Designing a nanobody against acylphosphatase

The target is acylphosphatase from Euryarchaeota: MAQARAHVLFFGRVQGVFFRDNTCKKAEETGVTGWVRNVPDGSVEAVFEGEEESVKALIEWCATSQPNARVERHEGRWERPTGEFAGFDIRR

The starting nanobody, numbered sequentially along its chain: QVQLVESGGGLVQPGGSLRLSCAASGFTFSSYYMIWVRQAPGKGPEWIAYIDQRGSIMRDDSTKGRFTISRDNAKNTLYLQMTSLKPEDTALYYCARGPSITLDFDYRGPGTQVTVSS

Folding the sequences together gives this model.
């Protein structure tokens, strides 16, 4: 399975709704590494690295299935995987 | 019948710009995510960017932000604005549709050739 890395911003009602906690839990369940943080402009920023289909599924889940959030849109890019992450972290 | 027809390709000098269009018909365009892909001679297909039903965009980092995907649901048209073109951007560019980013696309167009040469 090909490895992939995505750097994504999520926009909408995404802070103060357990977005980061739920993202971290879902990433751990699916073996995706990286991090998630709140951005001062109100968005949530994440880096996801793992098997390509798992990363794609996590982005879609965050965009459509976060239980308390209302994601209006997301924007991001696919980057070259680095293998730098050991797990998935919430960052400040 | 689902149809996707690309246009806007051609010969352009390095540093130039092109806007590619993908005219869609035979389906509810606004209900699908849309993708631009390119394929250079002797290489496998290279995913460039997608735009989903809500306007969410993902780009491949290899183009370094030089390419911008957009859609006009009123005109059933997908666009790729390319700037600062380089010889390595020479490829067949085609659009495709899919139900989500977790599934392979199910229809693609025949493509439009972009050639970047001095």
């Amino acid at each position: 399975m090909a490895q992939a890395r995505a750097h994504v911003l999520f926009f909408g009602r995404v802070q103060g709704v357990f977005f980061r906690d739920n993202t971290c839990k879902k990433a751990e369940e699916t073996g995706v590494t990286g991090w998630v943080r709140n951005v001062p402009d109100g968005s949530v920023e994440a880096v996801f690295e793992g098997e390509e289909e798992s990363v794609k599924a996590l982005i879609e889940w965050c965009a459509t299935s976060q239980p308390n959030a209302r994601v209006e849109r997301h924007e991001g890019r696919w980057e070259r995987p680095t293998g730098e992450f050991a797990g998935f972290d919430i960052r400040r | 019948q689902v149809q996707l027809v690309e246009s806007g390709g051609g010969l352009v000098q390095p540093g130039g710009s092109l806007r590619l269009s993908c005219a869609a018909s035979g389906f509810t365009f606004s209900s699908y995510y849309m993708i631009w892909v390119r394929q250079a001679p002797g290489k496998g297909p290279e995913w460039i960017a997608y735009i989903d039903q809500r306007g969410s965009i993902m780009r491949d980092d290899s183009t370094k932000g030089r390419f911008t995907i957009s859609r006009d649901n009123a005109k059933n048209t997908l666009y790729l604005q390319m700037t600062s073109l380089k010889p390595e951007d020479t490829a067949l560019y085609y659009c495709a549709r899919g139900p989500s980013i977790t599934l392979d696309f199910d229809y693609r167009g025949p493509g439009t050739q972009v050639t970047v040469s001095s």

All structures and binding changes here are computer predictions, not laboratory measurements.

What is the verdict on the nanobody replacements D52E and R59G together: tighter, looser or the same binding?

Prediction: Much looser. In CDR2, D52 only grazes target H74, while R59 pairs backbone to backbone with target G76 and W78. The mutant has no reliable binding pose. Flexible glycine may destabilize that pairing, though neither replacement is tested alone. The starting design remains the parent sequence, the best so far, from which the next mutant is made.

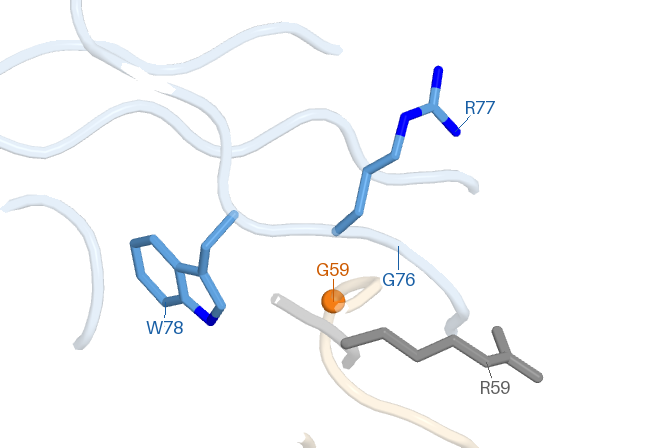
R59G overlaid on the parent pose near target G76, R77 and W78, with the old side chain gray, the new one orange and target residues blue. These views use one predicted model apiece and draw its polar contacts as dashes; the text goes by what most predictions agree on, which may be fewer bonds.

Does the S56Y and M58W mutant improve binding to the target?

Prediction: No, it is a large regression. In the parent's CDR2, S56 hydrogen-bonds to target H74, and M58 nestles against target V8, H74, G76, R77 and W78. The mutant cannot be placed with confidence. Aromatic rings may be too bulky for such a close fit.

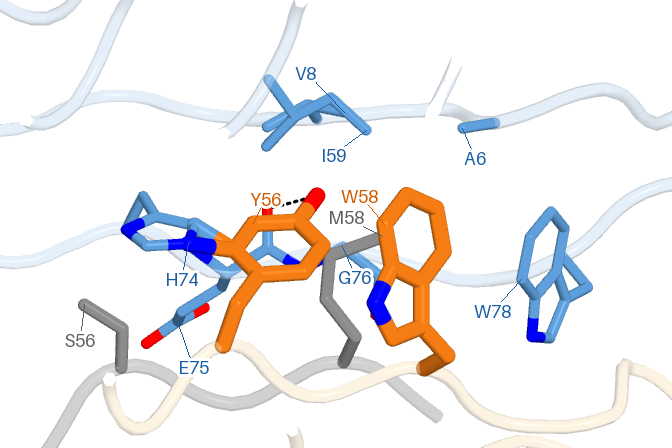
S56Y and M58W among target V8, H74, G76 and W78.

How do I57Y and R59W alter the interaction between binder and target?

Prediction: The interaction is diminished. Both CDR2 residues hold a target strand through backbone hydrogen bonds, I57 with target H74 and G76, and R59 with target G76 and W78. Aromatic residues could make the same bonds but may disturb the local shape. The mutant's pose is too uncertain to tell.

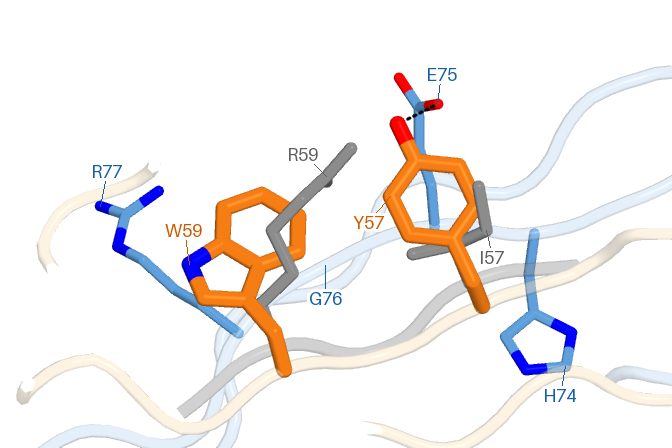
I57Y and R59W beside target H74, E75, G76 and R77.

T102V with D104G: keep or toss, binding-wise?

Prediction: Keep; binding improves. In CDR3, T102 only brushes target K56, whereas V102 rests against both K56 and E60 on the target helix. Valine trades a hydroxyl for a methyl group, which plausibly suits the hydrocarbon stems of those charged residues. Binder position 104 has no stable contact before or after, but could contribute through loop shape or charge. Both replacements enter the parent sequence.

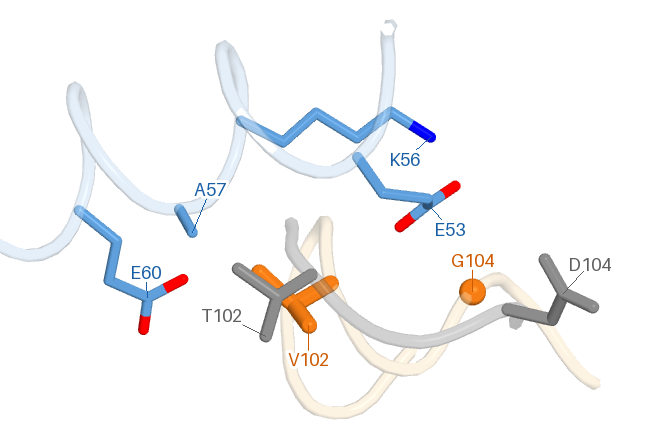
T102V and D104G with target E53, K56, A57 and E60.

How does the L103A mutant compare with the parent sequence?

Prediction: It probably outperforms the parent. Neither leucine nor alanine at this CDR3 position holds a contact with the target, but the neighbors gain some: binder I101 now leans on target E60, and the backbone of binder V102 hydrogen-bonds to that glutamate. The smaller side chain may let the loop settle against the helix. L103A is carried forward.

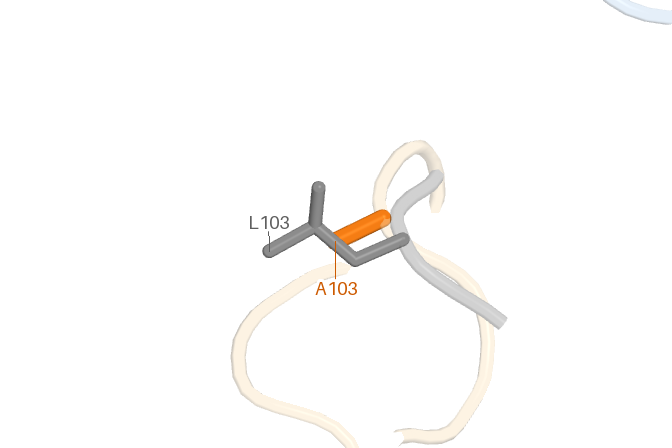
L103A, with no target residue close enough to be drawn.

Would one expect the M58L and R59L mutant to bind less well than the parent sequence?

Prediction: Yes, much weaker binding is expected. The parent has M58 lying across target V8 and the strand from H74 to W78, with R59 paired to that strand, but no dependable pose emerges for the mutant. Branched leucine may fit poorly where slender methionine does, although R59L could also be responsible.

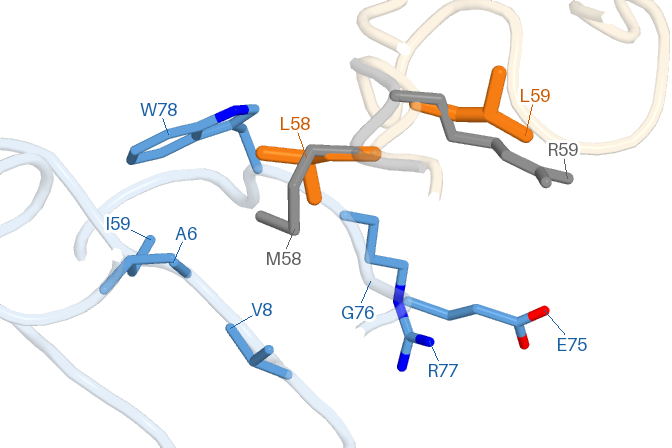
M58L and R59L overlaid on the parent pose near target V8, G76, R77 and W78.

Is binding tighter, looser or the same with Y50F?

Prediction: Much looser. Y50, in CDR2, touches target H74 and hydrogen-bonds to it, while F50 keeps no lasting contact. Binder V102 also loses its hold on target A57 and E60, though binder R59 gains contact with target R77. Since phenylalanine lacks only the hydroxyl, that group appears to matter, perhaps by setting the angle of the whole nanobody.

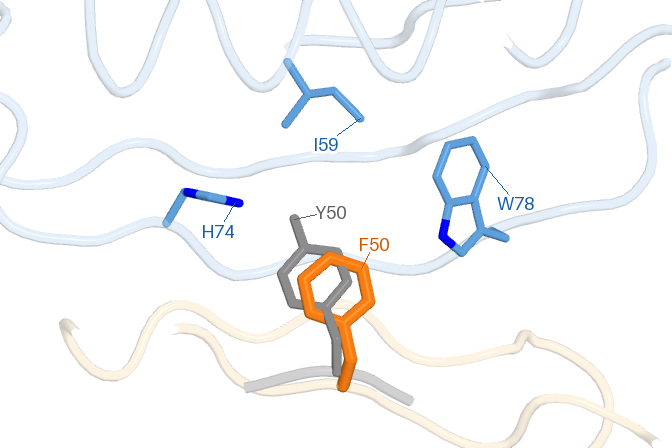
Y50F with target I59, H74 and W78.

Is the S56K and M58V mutant an improvement in binding?

Prediction: No, it is a severe regression. The parent's S56 hydrogen-bonds to target H74 and its M58 spreads over the target sheet, whereas the mutant's position is unresolved. Lysine brings a long, positive side chain near target R73, and valine lacks methionine's reach, so either could do the damage.

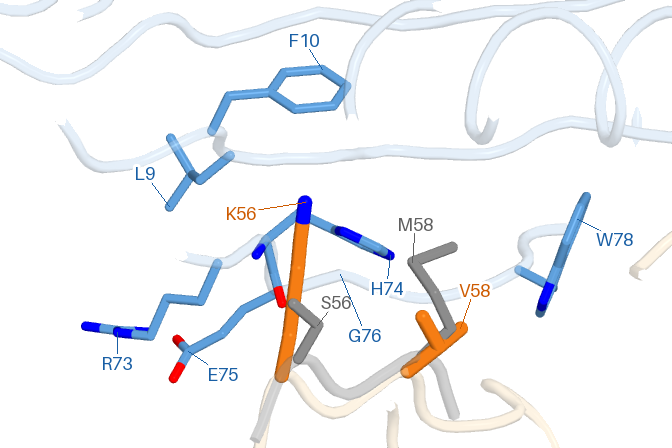
S56K and M58V overlaid on the parent pose near target R73, H74, G76 and W78.

What does S56N do to the interaction with the target?

Prediction: It greatly diminishes it. N56 touches target R73 and H74 and still bonds to the H74 backbone, but serine's additional hydrogen bond to that histidine is gone. Binder Y50 and M58 lose their hydrogen bond and packing, respectively, with target H74, and binder I101 no longer rests on target E60. A new contact between binder R59 and target R77 does not compensate. Even a modestly larger polar residue seems to upset the arrangement around the histidine.

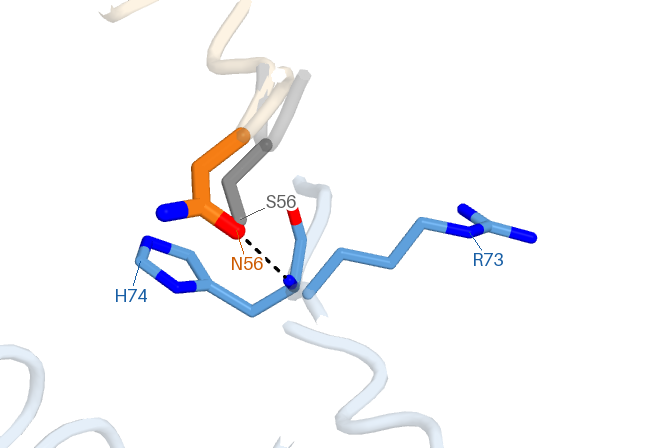
S56N beside target R73 and H74.

For binding, is M58T one to keep or toss?

Prediction: Toss; binding worsens sharply. M58 spans target V8, H74, G76, R77 and W78, and with threonine there is no convincing pose. This replacement isolates position 58, and suggests that a short, branched, polar side chain cannot cover the surface that methionine does.

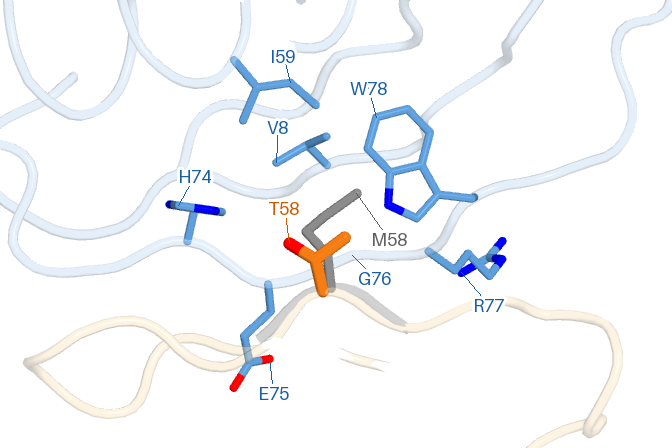
M58T overlaid on the parent pose near target V8, H74, G76 and W78.

How does the binder fare with D52Y and R59G, relative to the parent sequence?

Prediction: It probably underperforms by a wide margin. The parent's D52 has only a glancing contact with target H74, while its R59 pairs with target G76 and W78. The mutant's contacts cannot be reliably assigned. Both mutants carrying R59G fare badly, which casts suspicion on glycine, but both also enlarge binder residue 52.

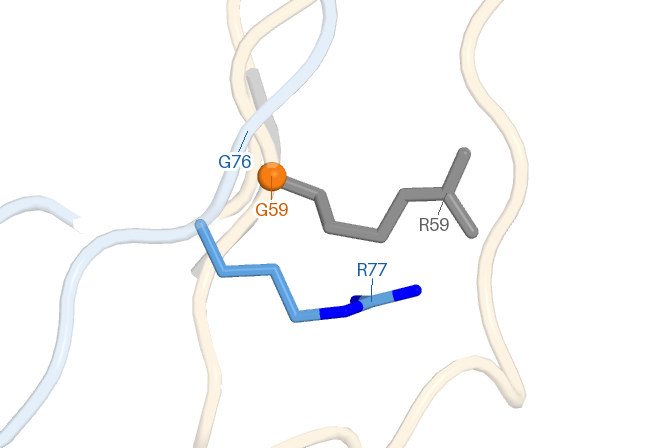
R59G beside target G76 and R77.

Should S56N with R59L be expected to bind less well than the parent sequence?

Prediction: Yes, far weaker binding is anticipated. Both original residues hydrogen-bond to the target strand, and the mutant finds no trustworthy placement. S56N is very costly alone, so it may be explanation enough. R59L does not rescue it, but its own effect is unknown.

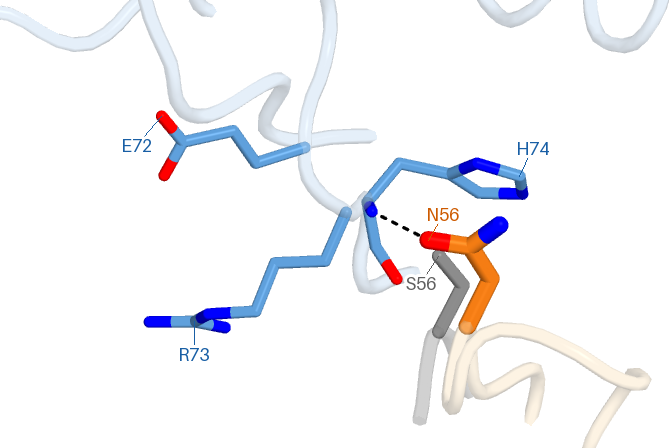
S56N with target E72, R73 and H74.

What is the verdict on D52S with G98S: tighter, looser or unchanged?

Prediction: Tighter. D52 skims target H74, S52 has no persistent contact, and CDR3 position 98 has none either way. Binder R54 even loses a hydrogen bond to the backbone of target V71. The contacts do not explain the gain, which might come from removing a charge beside the interface or from altered loop shape. Both replacements join the parent sequence.

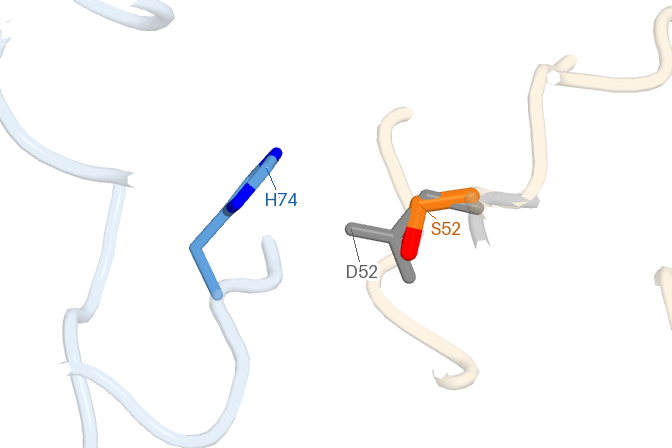
D52S near target H74.

Does S100H represent an improvement in binding?

Prediction: No, a regression. In CDR3, S100 hardly reaches target E60, while H100 lies against it. However, the backbone of binder I101 loses its hydrogen bond to the same glutamate. The ring may displace an interaction worth more than the contact it adds.

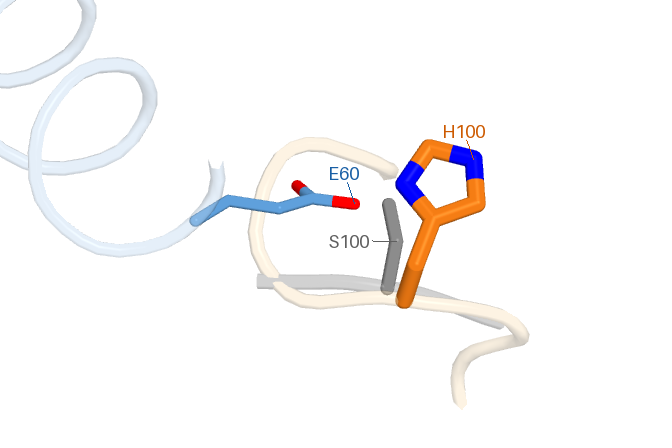
S100H beside target E60.

How do Y50S and I101T change the interaction with the target?

Prediction: It is greatly diminished. Y50 hydrogen-bonds to target H74, which S50 appears too short to reach. In CDR3, I101 sits against target K56, I59 and E60 and bonds to E60 through its backbone, whereas T101 merely grazes that glutamate. Binder V102 also lets go of target A57 and E60. Contacts with both strand and helix suffer, and the cost cannot be divided between the replacements.

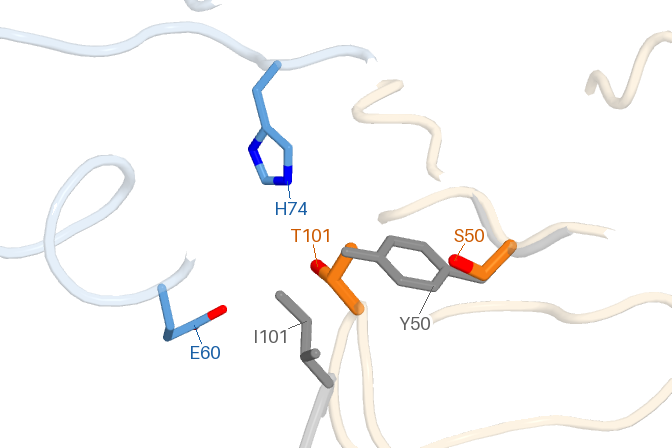
Y50S and I101T near target E60 and H74, with the parent overlaid on the mutant pose.

R54K: keep or toss, as far as binding goes?

Prediction: Either, as binding is about the same. R54, in CDR2, lightly touches target V71 and E72, while K54 makes no consistent contact. A salt bridge appears between binder D60 and target R80 without evident net benefit. This peripheral position seems to accept either positive residue, and the parent sequence retains R54.

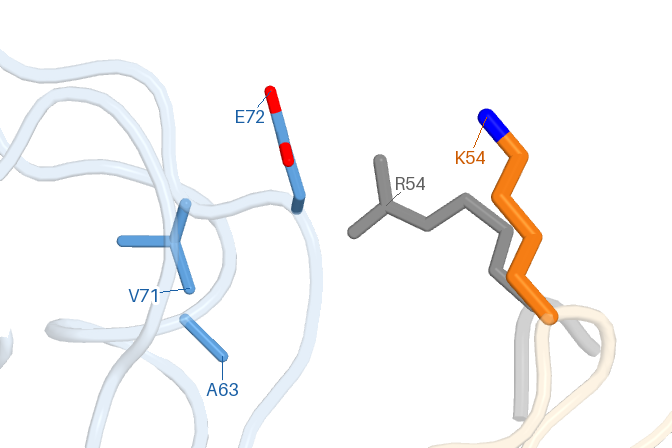
R54K with target A63, V71 and E72.

The best design overall carries D52S, G98S, T102V, L103A and D104G: QVQLVESGGGLVQPGGSLRLSCAASGFTFSSYYMIWVRQAPGKGPEWIAYISQRGSIMRDDSTKGRFTISRDNAKNTLYLQMTSLKPEDTALYYCARSPSIVAGFDYRGPGTQVTVSS

It is predicted to bind far better than the starting nanobody, with moderate confidence in the modelled interface.

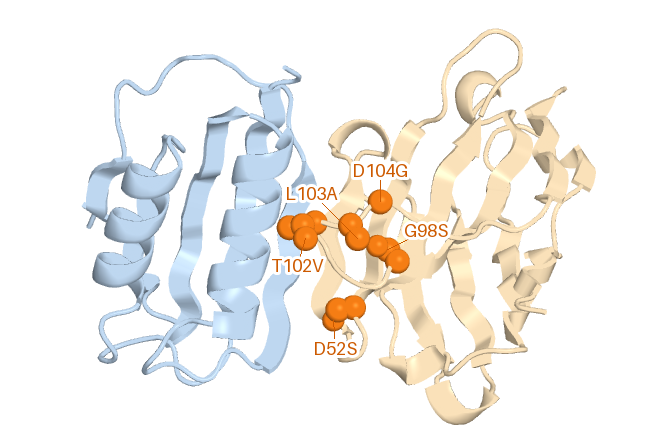
The whole final complex, with the target pale blue, the binder pale orange and side chains that differ from the start as orange spheres.

What does this target want from a binder? The predictions favor backbone pairing of binder I57, R59 and framework D61 with the target strand from H74 to W78, with D61 also forming a salt bridge to target R77. Around target H74, they favor a tyrosine with its hydroxyl at binder position 50, a small hydrogen-bonding serine at 56 and a long, flexible methionine at 58. Against the target helix from K56 to E60, they favor aliphatic side chains at binder positions 101 and 102, with their backbones free to bond to target E60, and a small alanine at 103.

The predictions argue against removing the binder's Y50 hydroxyl, enlarging S56, shortening M58 or putting histidine at 100. Replacing binder I57, R59 or I101 also looks risky, although that evidence comes only from paired replacements.